Client: The target is the uncharacterized protein MJ0206 from Methanocaldococcus jannaschii: MEFIIKAKGHKNVSATHKTTLEITKEDYLTPTGHCIIGIDADKSMTDFSEEFKEKLRNAKKIIVEIEVEGIKDTIIGEGHKDLILNHPTDMVIRKSNYICPRTLMINANKSAKDINREIVKKLKEGKELIFKIIV

The starting antibody Fv, numbered sequentially along each chain, is: VH: EVQLVQSGAEVKKPGASVKVSCKASGYVRPSSPAHWVRQAPGQGLEWIGGISLALDTTIYRRKFQGRVTMTADTSTSTVYMELSSLRSEDTAVYYCAREGHDALYYWGQGTLVTVSS VL: DVQVTQSPSSLSASVGDRVTITCRSSQSPLNTDLASITSWYLHKPGKAPQLLIYEASLQASGVPDRFSGSGSGTDFTLTISSLQPEDFATYYCMQLLDLPVTFGQGTKVEIK

In silico complex, binder last:
């Protein structure tokens, strides 16, 4: 089952955060937003069906594919029964197992610091980000 | 750069109410929760409560439940804390803070509230 | 609620000393990784508190390299590698959760 979110890069994308990666519906990014790789997202976790939320909570493996202008990167992590999945604007991939309303998945193999630097370069130019969640 | 600017010092009598404002200059994420923390003379920092407009939630520390109200005006980037039924032990410096990186990243300058008869 | 216990309550030190402050907390049922929400603050009389360390070990913007944080599980440490005159202050740890937030009781670092 797949869920696709479109977002935009921004000149202040650094993707340097060591433990998390984030996309948001918010329309601005400051230099201190080290984990944010996409803004102006067209959807949030409030757009997940209850069926999709249950699949995320039960998933041993969640795959996120990130694509910018044909360049792809893949992040793999886990669901958890306690995932809240209700934040209206923010969605966070965590290397840790910390769960809050923003948490999409835990124990991820990549954070913002780990994604393909060619993607980050294009995101700094404001290019469109496709963020696909696969369970 | 973000600055949180709080309203000025207040002197109140026991039983009165006080409303403290906290305005953000610069960009603060709309999803960033706001918190209120106080320090009474000779005491440590004490969390009063927090408000998240993104989640439409407000949480108060139990000892303040029923006496505190926190509100926000997103059009002016201002959050408010009102504390009622003031007692002498409510004399403190009241700070607002806004979240970043799952911590209280931005702080206001503090507002002294003195409750005396 | 998470209970946060800080030690020592105060300490005396000289400029140049290595200072270590510890913070111990209970675990909550909803959070098995307290490091993600553990932060350290510096507070001087008449000033706003200042964030030093977030996520247990990451320095906030503008914080000198002499401040470092570490720890895992329920035990966390703030270290000042070489104490400077401006570092005499009270230090607080805090854990930011969905439920009531609690600061540690504070550690006053005084000049010897």
């Amino acid at each position: 089952m797949e869920f696709i979110i479109k977002a935009k890069g921004h000149k202040n994308v650094s993707a340097t955060h060591k433990t998390t990666l984030e996309i948001t519906k918010e329309d601005y990014l400051t230099p201190t937003g080290h984990c944010i790789i996409g803004i102006d997202a067209d959807k949030s976790m409030t757009d997940f069906s209850e069926e999709f939320k249950e699949k995320l909570r039960n998933a041993k493996k969640i795959i996120v594919e990130i694509e910018v202008e044909g360049i792809k990167d893949t992040i793999i992590g886990e669901g958890h029964k306690d995932l809240i999945l209700n934040h209206p604007t923010d969605m966070v991939i965590r290397k840790s197992n910390y769960i809050c309303p923003r948490t999409l998945m835990i124990n991820a193999n990549k954070s913002a610091k780990d994604i393909n630097r060619e993607i980050v370069k294009k995101l700094k130019e404001g290019k469109e980000l496709i963020f696909k969640i696969i369970v | 750069e973000v600055q949180l600017v709080q309203s000025g010092a207040e002197v109140k009598k026991p039983g009165a109410s006080v409303k403290v404002s906290c305005k953000a200059s610069g960009y603060v994420r709309p999803s960033s929760p706001a918190h209120w923390v106080r320090q009474a003379p000779g005491q440590g920092l004490e969390w009063i409560g927090g408000i998240s407009l993104a989640l439409d939630t407000t949480i108060y520390r139990r000892k303040f439940q029923g006496r505190v109200t926190m509100t926000a005006d997103t059009s002016t980037s201002t959050v408010y804390m009102e504390l009622s039924s003031l007692r002498s032990e409510d004399t403190a410096v009241y700070y607002c803070a806004r979240e970043g990186h799952d911590a209280l990243y931005y702080w206001g300058q503090g507002t002294l509230v003195t409750v005396s008869s | 609620d998470v209970q946060v216990t800080q030690s020592p309550s105060s300490l005396s030190a000289s400029v140049g000393d290595r200072v270590t402050i510890t913070c111990r907390s209970s675990q909550s049922p909803l959070n098995t990784d307290l490091a993600s929400i553990t932060s350290w603050y510096l507070h001087k009389p008449g000033k706003a508190p200042q964030l030093l360390i977030y996520e247990a070990s990451l320095q906030a913007s503008g914080v000198p390299d002499r401040f470092s944080g570490s720890g895992s599980g329920t035990d966390f440490t703030l270290t000042i590698s070489s104490l400077q005159p401006e570092d005499f202050a009270t230090y607080y740890c805090m854990q930011l959760l969905d439920l009531p937030v609690t600061f540690g009781q504070g550690t006053k670092v005084e000049i010897k």

Consultant: All the structures and changes in binding here are predictions, not measurements.

Client: What does heavy-chain G100H/light-chain D33N do?

Consultant: This mutant outperforms the starting design in silico. Heavy-chain G100, in CDR-H3, has no lasting contact with the target, whereas histidine rests against target T32 and hydrogen-bonds to its backbone. In CDR-L1, light-chain D33 touches and hydrogen-bonds to target S96, while asparagine lies against target N97 with a backbone hydrogen bond.

Nearby, heavy-chain H101 and light-chain Y54 engage target H17, and heavy-chain D102 meets target Y98, although light-chain S36 loses its bond to target S96. The broader contact probably helps, but neither edit can be credited alone. Both go into the running best.

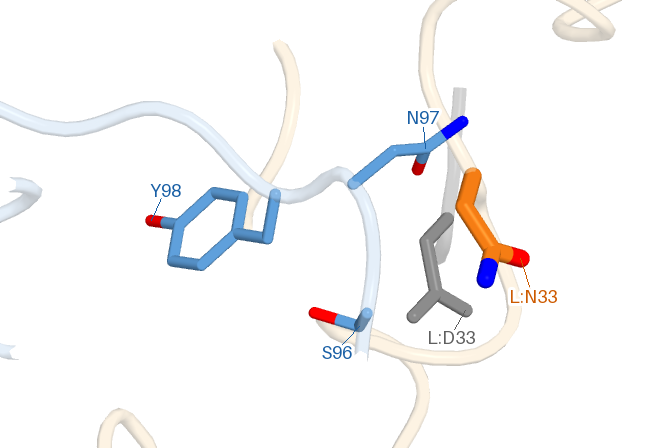
Light-chain D33N is shown with the old side chain in gray, the new one in orange, and target S96, N97 and Y98 in blue. Here and below, any dashes link polar atoms that lie close in one sampled model; the discussion ignores those that don't recur across predictions.

Client: How about light-chain D98G?

Consultant: It is predicted to boost binding slightly, and it is carried forward. Neither aspartate nor glycine at this CDR-L3 position makes steady contact with the target, so the contacts don't explain the gain.

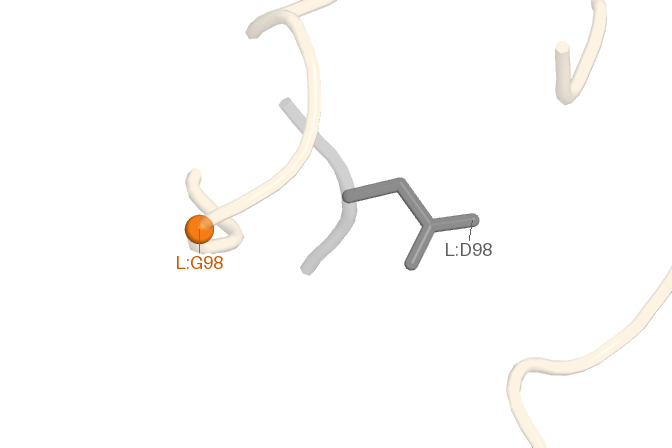
Light-chain D98G is shown with the old binder laid onto the new pose and no target residue close enough to draw.

Client: And light-chain N31H?

Consultant: That mutant slightly underperforms the running best in silico, so asparagine stays. Light-chain N31, in CDR-L1, hydrogen-bonds to target D82. Histidine keeps that bond, adds another to the backbone of target N97, and leans on target H80 and I99. The extra contacts don't account for the result, though fitting the larger ring may carry a cost.

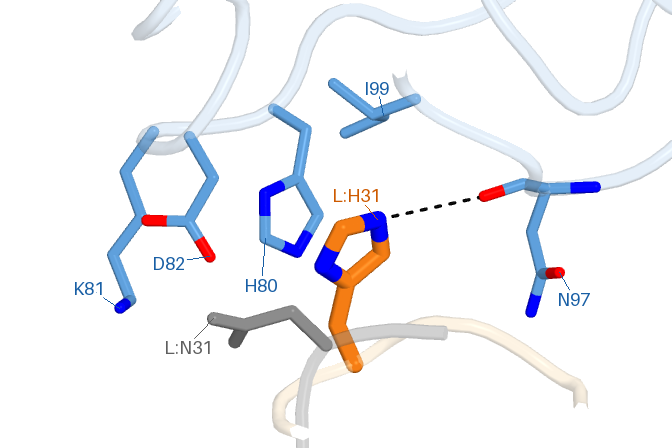
Light-chain N31H appears among target H80, K81, D82, N97 and I99.

Client: What happens with light-chain N33Y?

Consultant: Predicted binding is about the same, and the edit is set aside. Tyrosine gives up the backbone hydrogen bond to target N97 and lies against target N97 and Y98. Meanwhile, light-chain T32 picks up a backbone bond to target N97, and light-chain S36 regains its bond to target S96. The loop seems to trade one arrangement for an equivalent one.

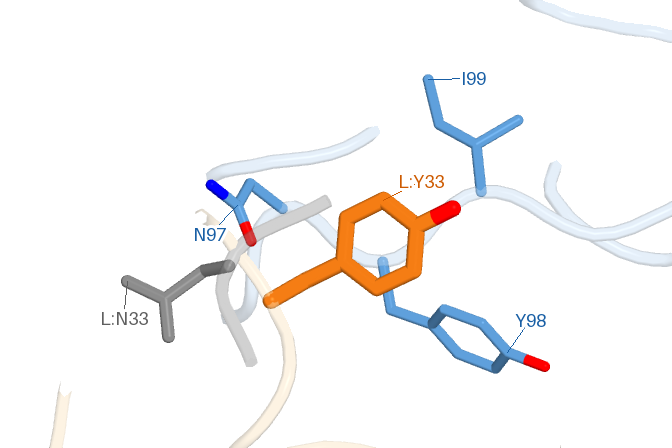
Light-chain N33Y is drawn beside target N97, Y98 and I99.

Client: What about heavy-chain A54W?

Consultant: It is predicted to diminish binding sharply and is dropped. Heavy-chain A54, in CDR-H2, only grazes target H87 and P88. With tryptophan, the antibody cannot be placed reliably, so its new contacts are unknown. One plausible reading is that there is too little room for so large a ring.

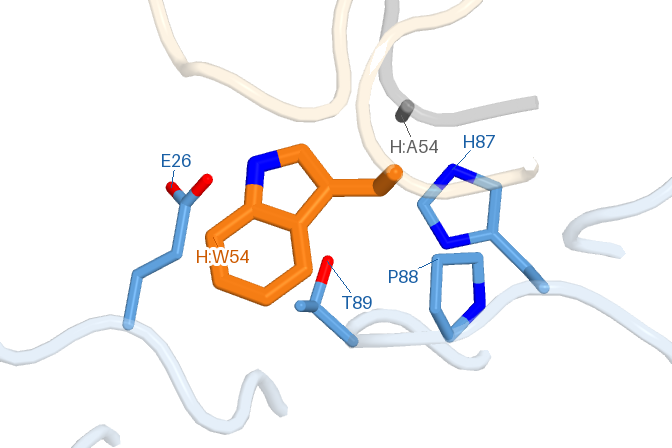
Heavy-chain A54W is shown with target E26, H87, P88 and T89.

Client: How does light-chain S36P fare?

Consultant: It outperforms the running best in silico and takes its place. Serine at this CDR-L1 position rests against target Y98, while proline has no persistent target contact. Elsewhere, light-chain L34 now settles against target H80 and I99, and heavy-chain R29 loses touch with target I36. Proline restricts the backbone, so it may act indirectly, shaping the loop to present that leucine.

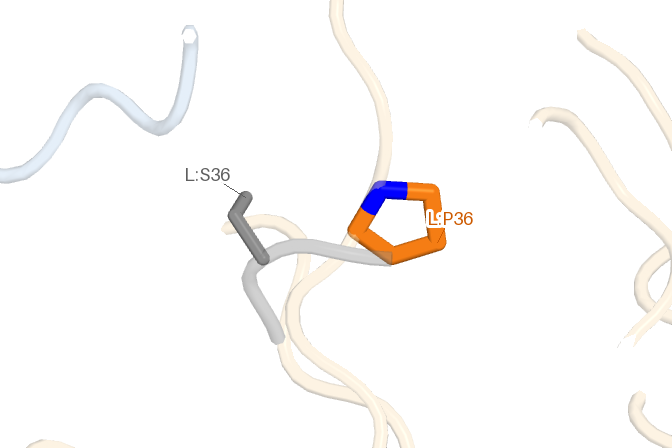
Light-chain S36P is shown with the old binder overlaid on the new pose and no target residue within drawing range.

Client: What does light-chain I37V change?

Consultant: It leaves predicted binding essentially level, so isoleucine remains. Both side chains sit against target Y98, suggesting that the smaller hydrophobic residue is enough at this CDR-L1 position. Other contacts appear without a net benefit: heavy-chain R29 with target I36, light-chain N31 with target D82, and light-chain L58 with target K18.

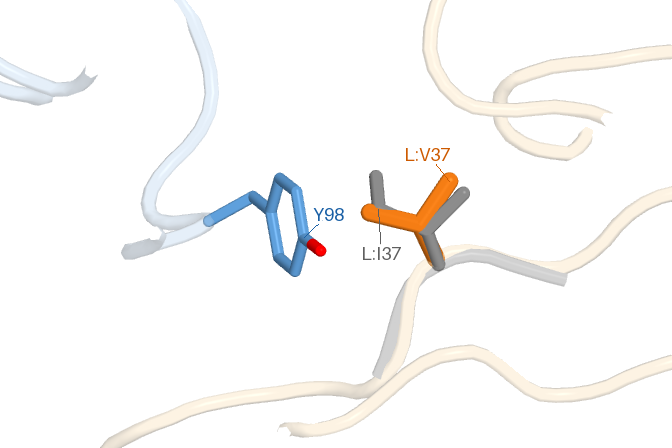
Light-chain I37V appears next to target Y98.

Client: And heavy-chain R29Y?

Consultant: This mutant underperforms by a wide margin in silico, and arginine is retained. Heavy-chain R29, in CDR-H1, forms salt bridges with target E22, E26 and D90, despite the like charge of target R102 nearby. Tyrosine instead lies against target Y28 and hydrogen-bonds to target T30. Heavy-chain P30 also loses its contact with target E26, and heavy-chain S31 its backbone bond to that residue. A neutral ring apparently cannot replace a positive charge in this acidic cluster.

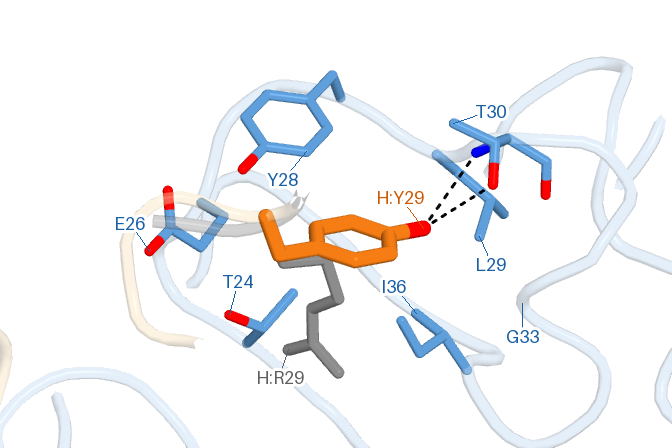
Heavy-chain R29Y is drawn with target residues including E26, Y28, T30 and I36.

Client: What comes of heavy-chain A54K/light-chain N33S?

Consultant: The pair is predicted to diminish binding greatly, and neither edit is kept. Beforehand, heavy-chain A54 brushes target H87 and P88, and light-chain N33 has a backbone bond to target N97. The mutant has no trustworthy pose to compare. Crowding at heavy-chain position 54 would fit both lysine and tryptophan, but the serine may contribute too.

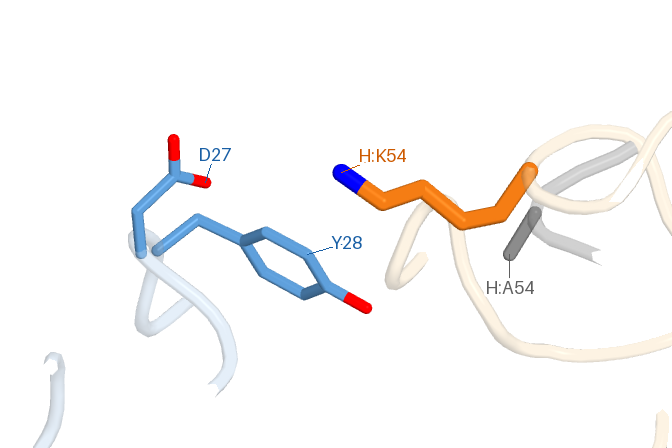
Heavy-chain A54K is shown near target D27 and Y28, with the old binder laid onto the new pose.

Client: How about heavy-chain H101Y/light-chain I37V?

Consultant: It performs on a par with the running best in silico and is not adopted. In CDR-H3, tyrosine keeps histidine's contact with target H17, reaches target C35, and hydrogen-bonds to the backbone of target T32 and H34. Valine still meets target Y98. However, heavy-chain Y27 and H100 stop resting against target T30 and T32, respectively, and light-chain N33 loses its bond to target N97. Gains and losses may cancel.

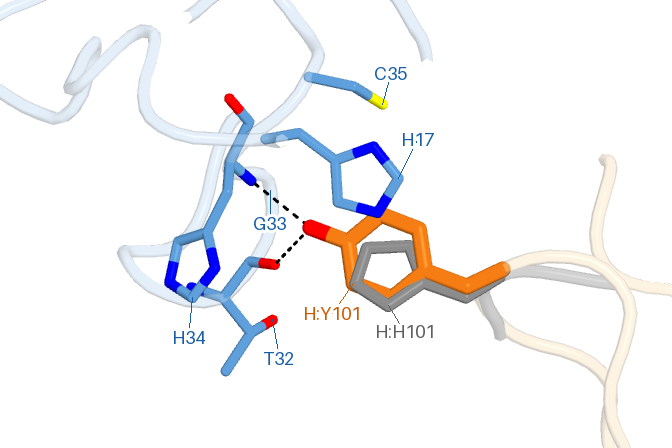
Heavy-chain H101Y appears with target H17, T32, G33, H34 and C35.

Client: What does light-chain N31H do on the current running best?

Consultant: Predicted binding hardly moves, so asparagine stays. Here light-chain N31 only skims target K81, and histidine finds no stable partner. Light-chain N33 loses its bond to target N97, while contacts such as heavy-chain A54 with target P88 appear. The earlier bond to target D82 is absent with either residue, perhaps because light-chain S36P has reshaped the loop.

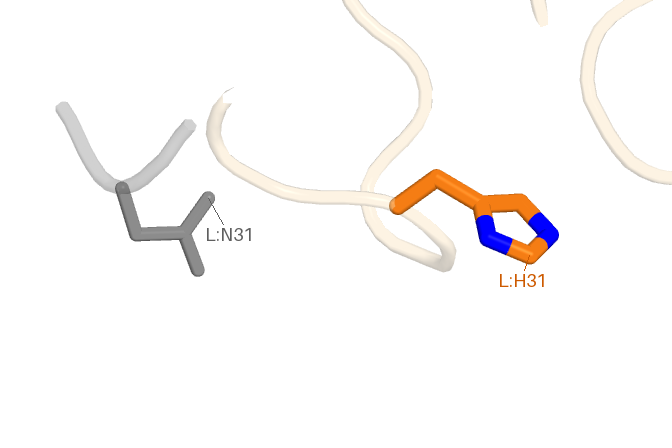
Light-chain N31H is shown with the old binder superposed on the new pose and no target residue near enough to draw.

Client: And heavy-chain S31K?

Consultant: In silico it underperforms badly, and it is discarded. Heavy-chain S31, in CDR-H1, hydrogen-bonds to target E26 and D90 and also makes a backbone bond to target E26. Lysine scarcely reaches that glutamate, and heavy-chain R29 and P30 no longer nestle against it. Although a positive charge might seem suited to acidic neighbors, this spot appears to need a short hydrogen-bond donor.

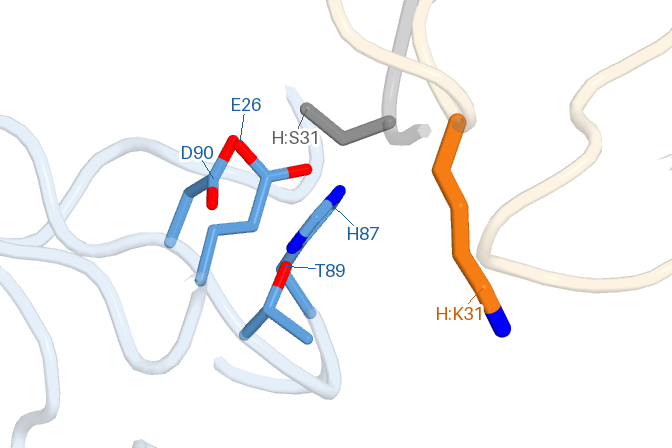
Heavy-chain S31K is drawn with target E26, H87, T89 and D90.

Client: What is the effect of heavy-chain H101E?

Consultant: A slight boost in binding is predicted, making this the running best. Glutamate preserves the contact with target H17 and adds a hydrogen bond to target H34. A carboxylate is a good acceptor for a histidine donor, which may explain the edge. Heavy-chain R29 also regains target I36 and light-chain L58 meets target T19, while light-chain L34 leaves target H80.

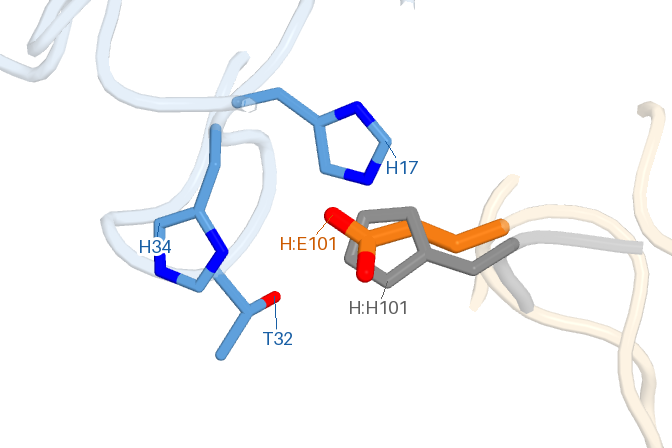
Heavy-chain H101E appears beside target H17, T32 and H34.

Client: What about heavy-chain S52D/light-chain P36S?

Consultant: The mutant roughly matches the running best in silico, so neither edit is taken up. Heavy-chain position 52, in CDR-H2, has no steady target contact with either residue, and the restored light-chain serine only brushes target S96, N97 and Y98. Small shifts occur elsewhere, with heavy-chain L55 reaching target N86 and light-chain L58 leaving target T19. Removing proline shows no net cost here, but the paired edit prevents judging it alone.

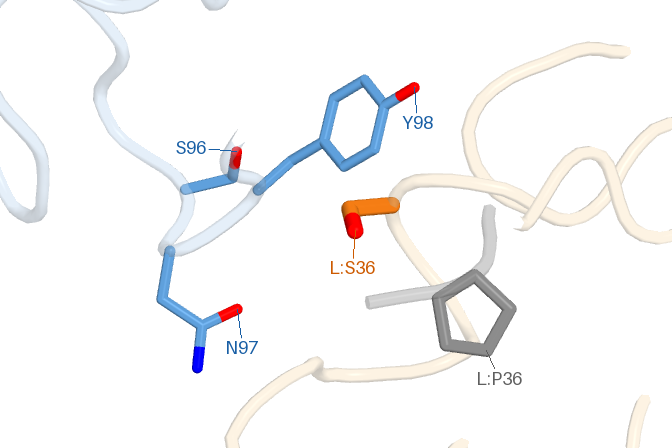
Light-chain P36S is shown with target S96, N97 and Y98, with the old binder laid onto the new pose.

Client: Which design is best overall?

Consultant: The one carrying heavy-chain G100H/H101E and light-chain D33N/S36P/D98G. It far outperforms the starting design in silico, with a confidently predicted interface. Its sequence is: VH: EVQLVQSGAEVKKPGASVKVSCKASGYVRPSSPAHWVRQAPGQGLEWIGGISLALDTTIYRRKFQGRVTMTADTSTSTVYMELSSLRSEDTAVYYCAREHEDALYYWGQGTLVTVSS VL: DVQVTQSPSSLSASVGDRVTITCRSSQSPLNTNLAPITSWYLHKPGKAPQLLIYEASLQASGVPDRFSGSGSGTDFTLTISSLQPEDFATYYCMQLLGLPVTFGQGTKVEIK

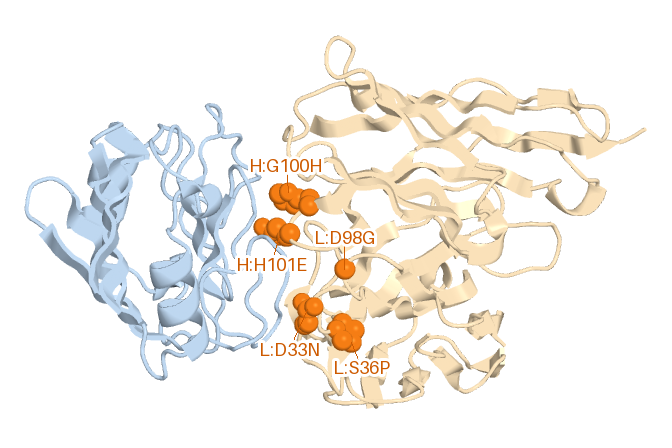
The whole final complex is shown with the target in pale blue, the binder in pale orange, and side chains that differ from the start as orange spheres.

Client: So what does this target want from a binder?

Consultant: The predictions favor keeping heavy-chain R29 against target E22, E26 and D90, with the small hydroxyl side chain of heavy-chain S31 beside it. In CDR-H3, they favor heavy-chain H100 at target T32, heavy-chain D102 salt-bridged to target R94 and R102, and, mildly, heavy-chain E101 at target H17 and H34.

Around these, the modelled interface retains heavy-chain Y27 on target Y28 and T30, heavy-chain L55 on target H87 and P101, and hydrogen bonds from light-chain Y54 and E55 to target H17 and T19, though no edit tests them. Target Y98 accepts isoleucine or valine at light-chain position 37. Light-chain P36 and, slightly, G98 are favored when introduced, despite lacking steady target contacts.

The predictions argue against trading heavy-chain R29 for a neutral ring, putting lysine at heavy-chain position 31 and, less certainly, adding bulk at heavy-chain position 54. Extra contacts alone are no reason to expect tighter binding.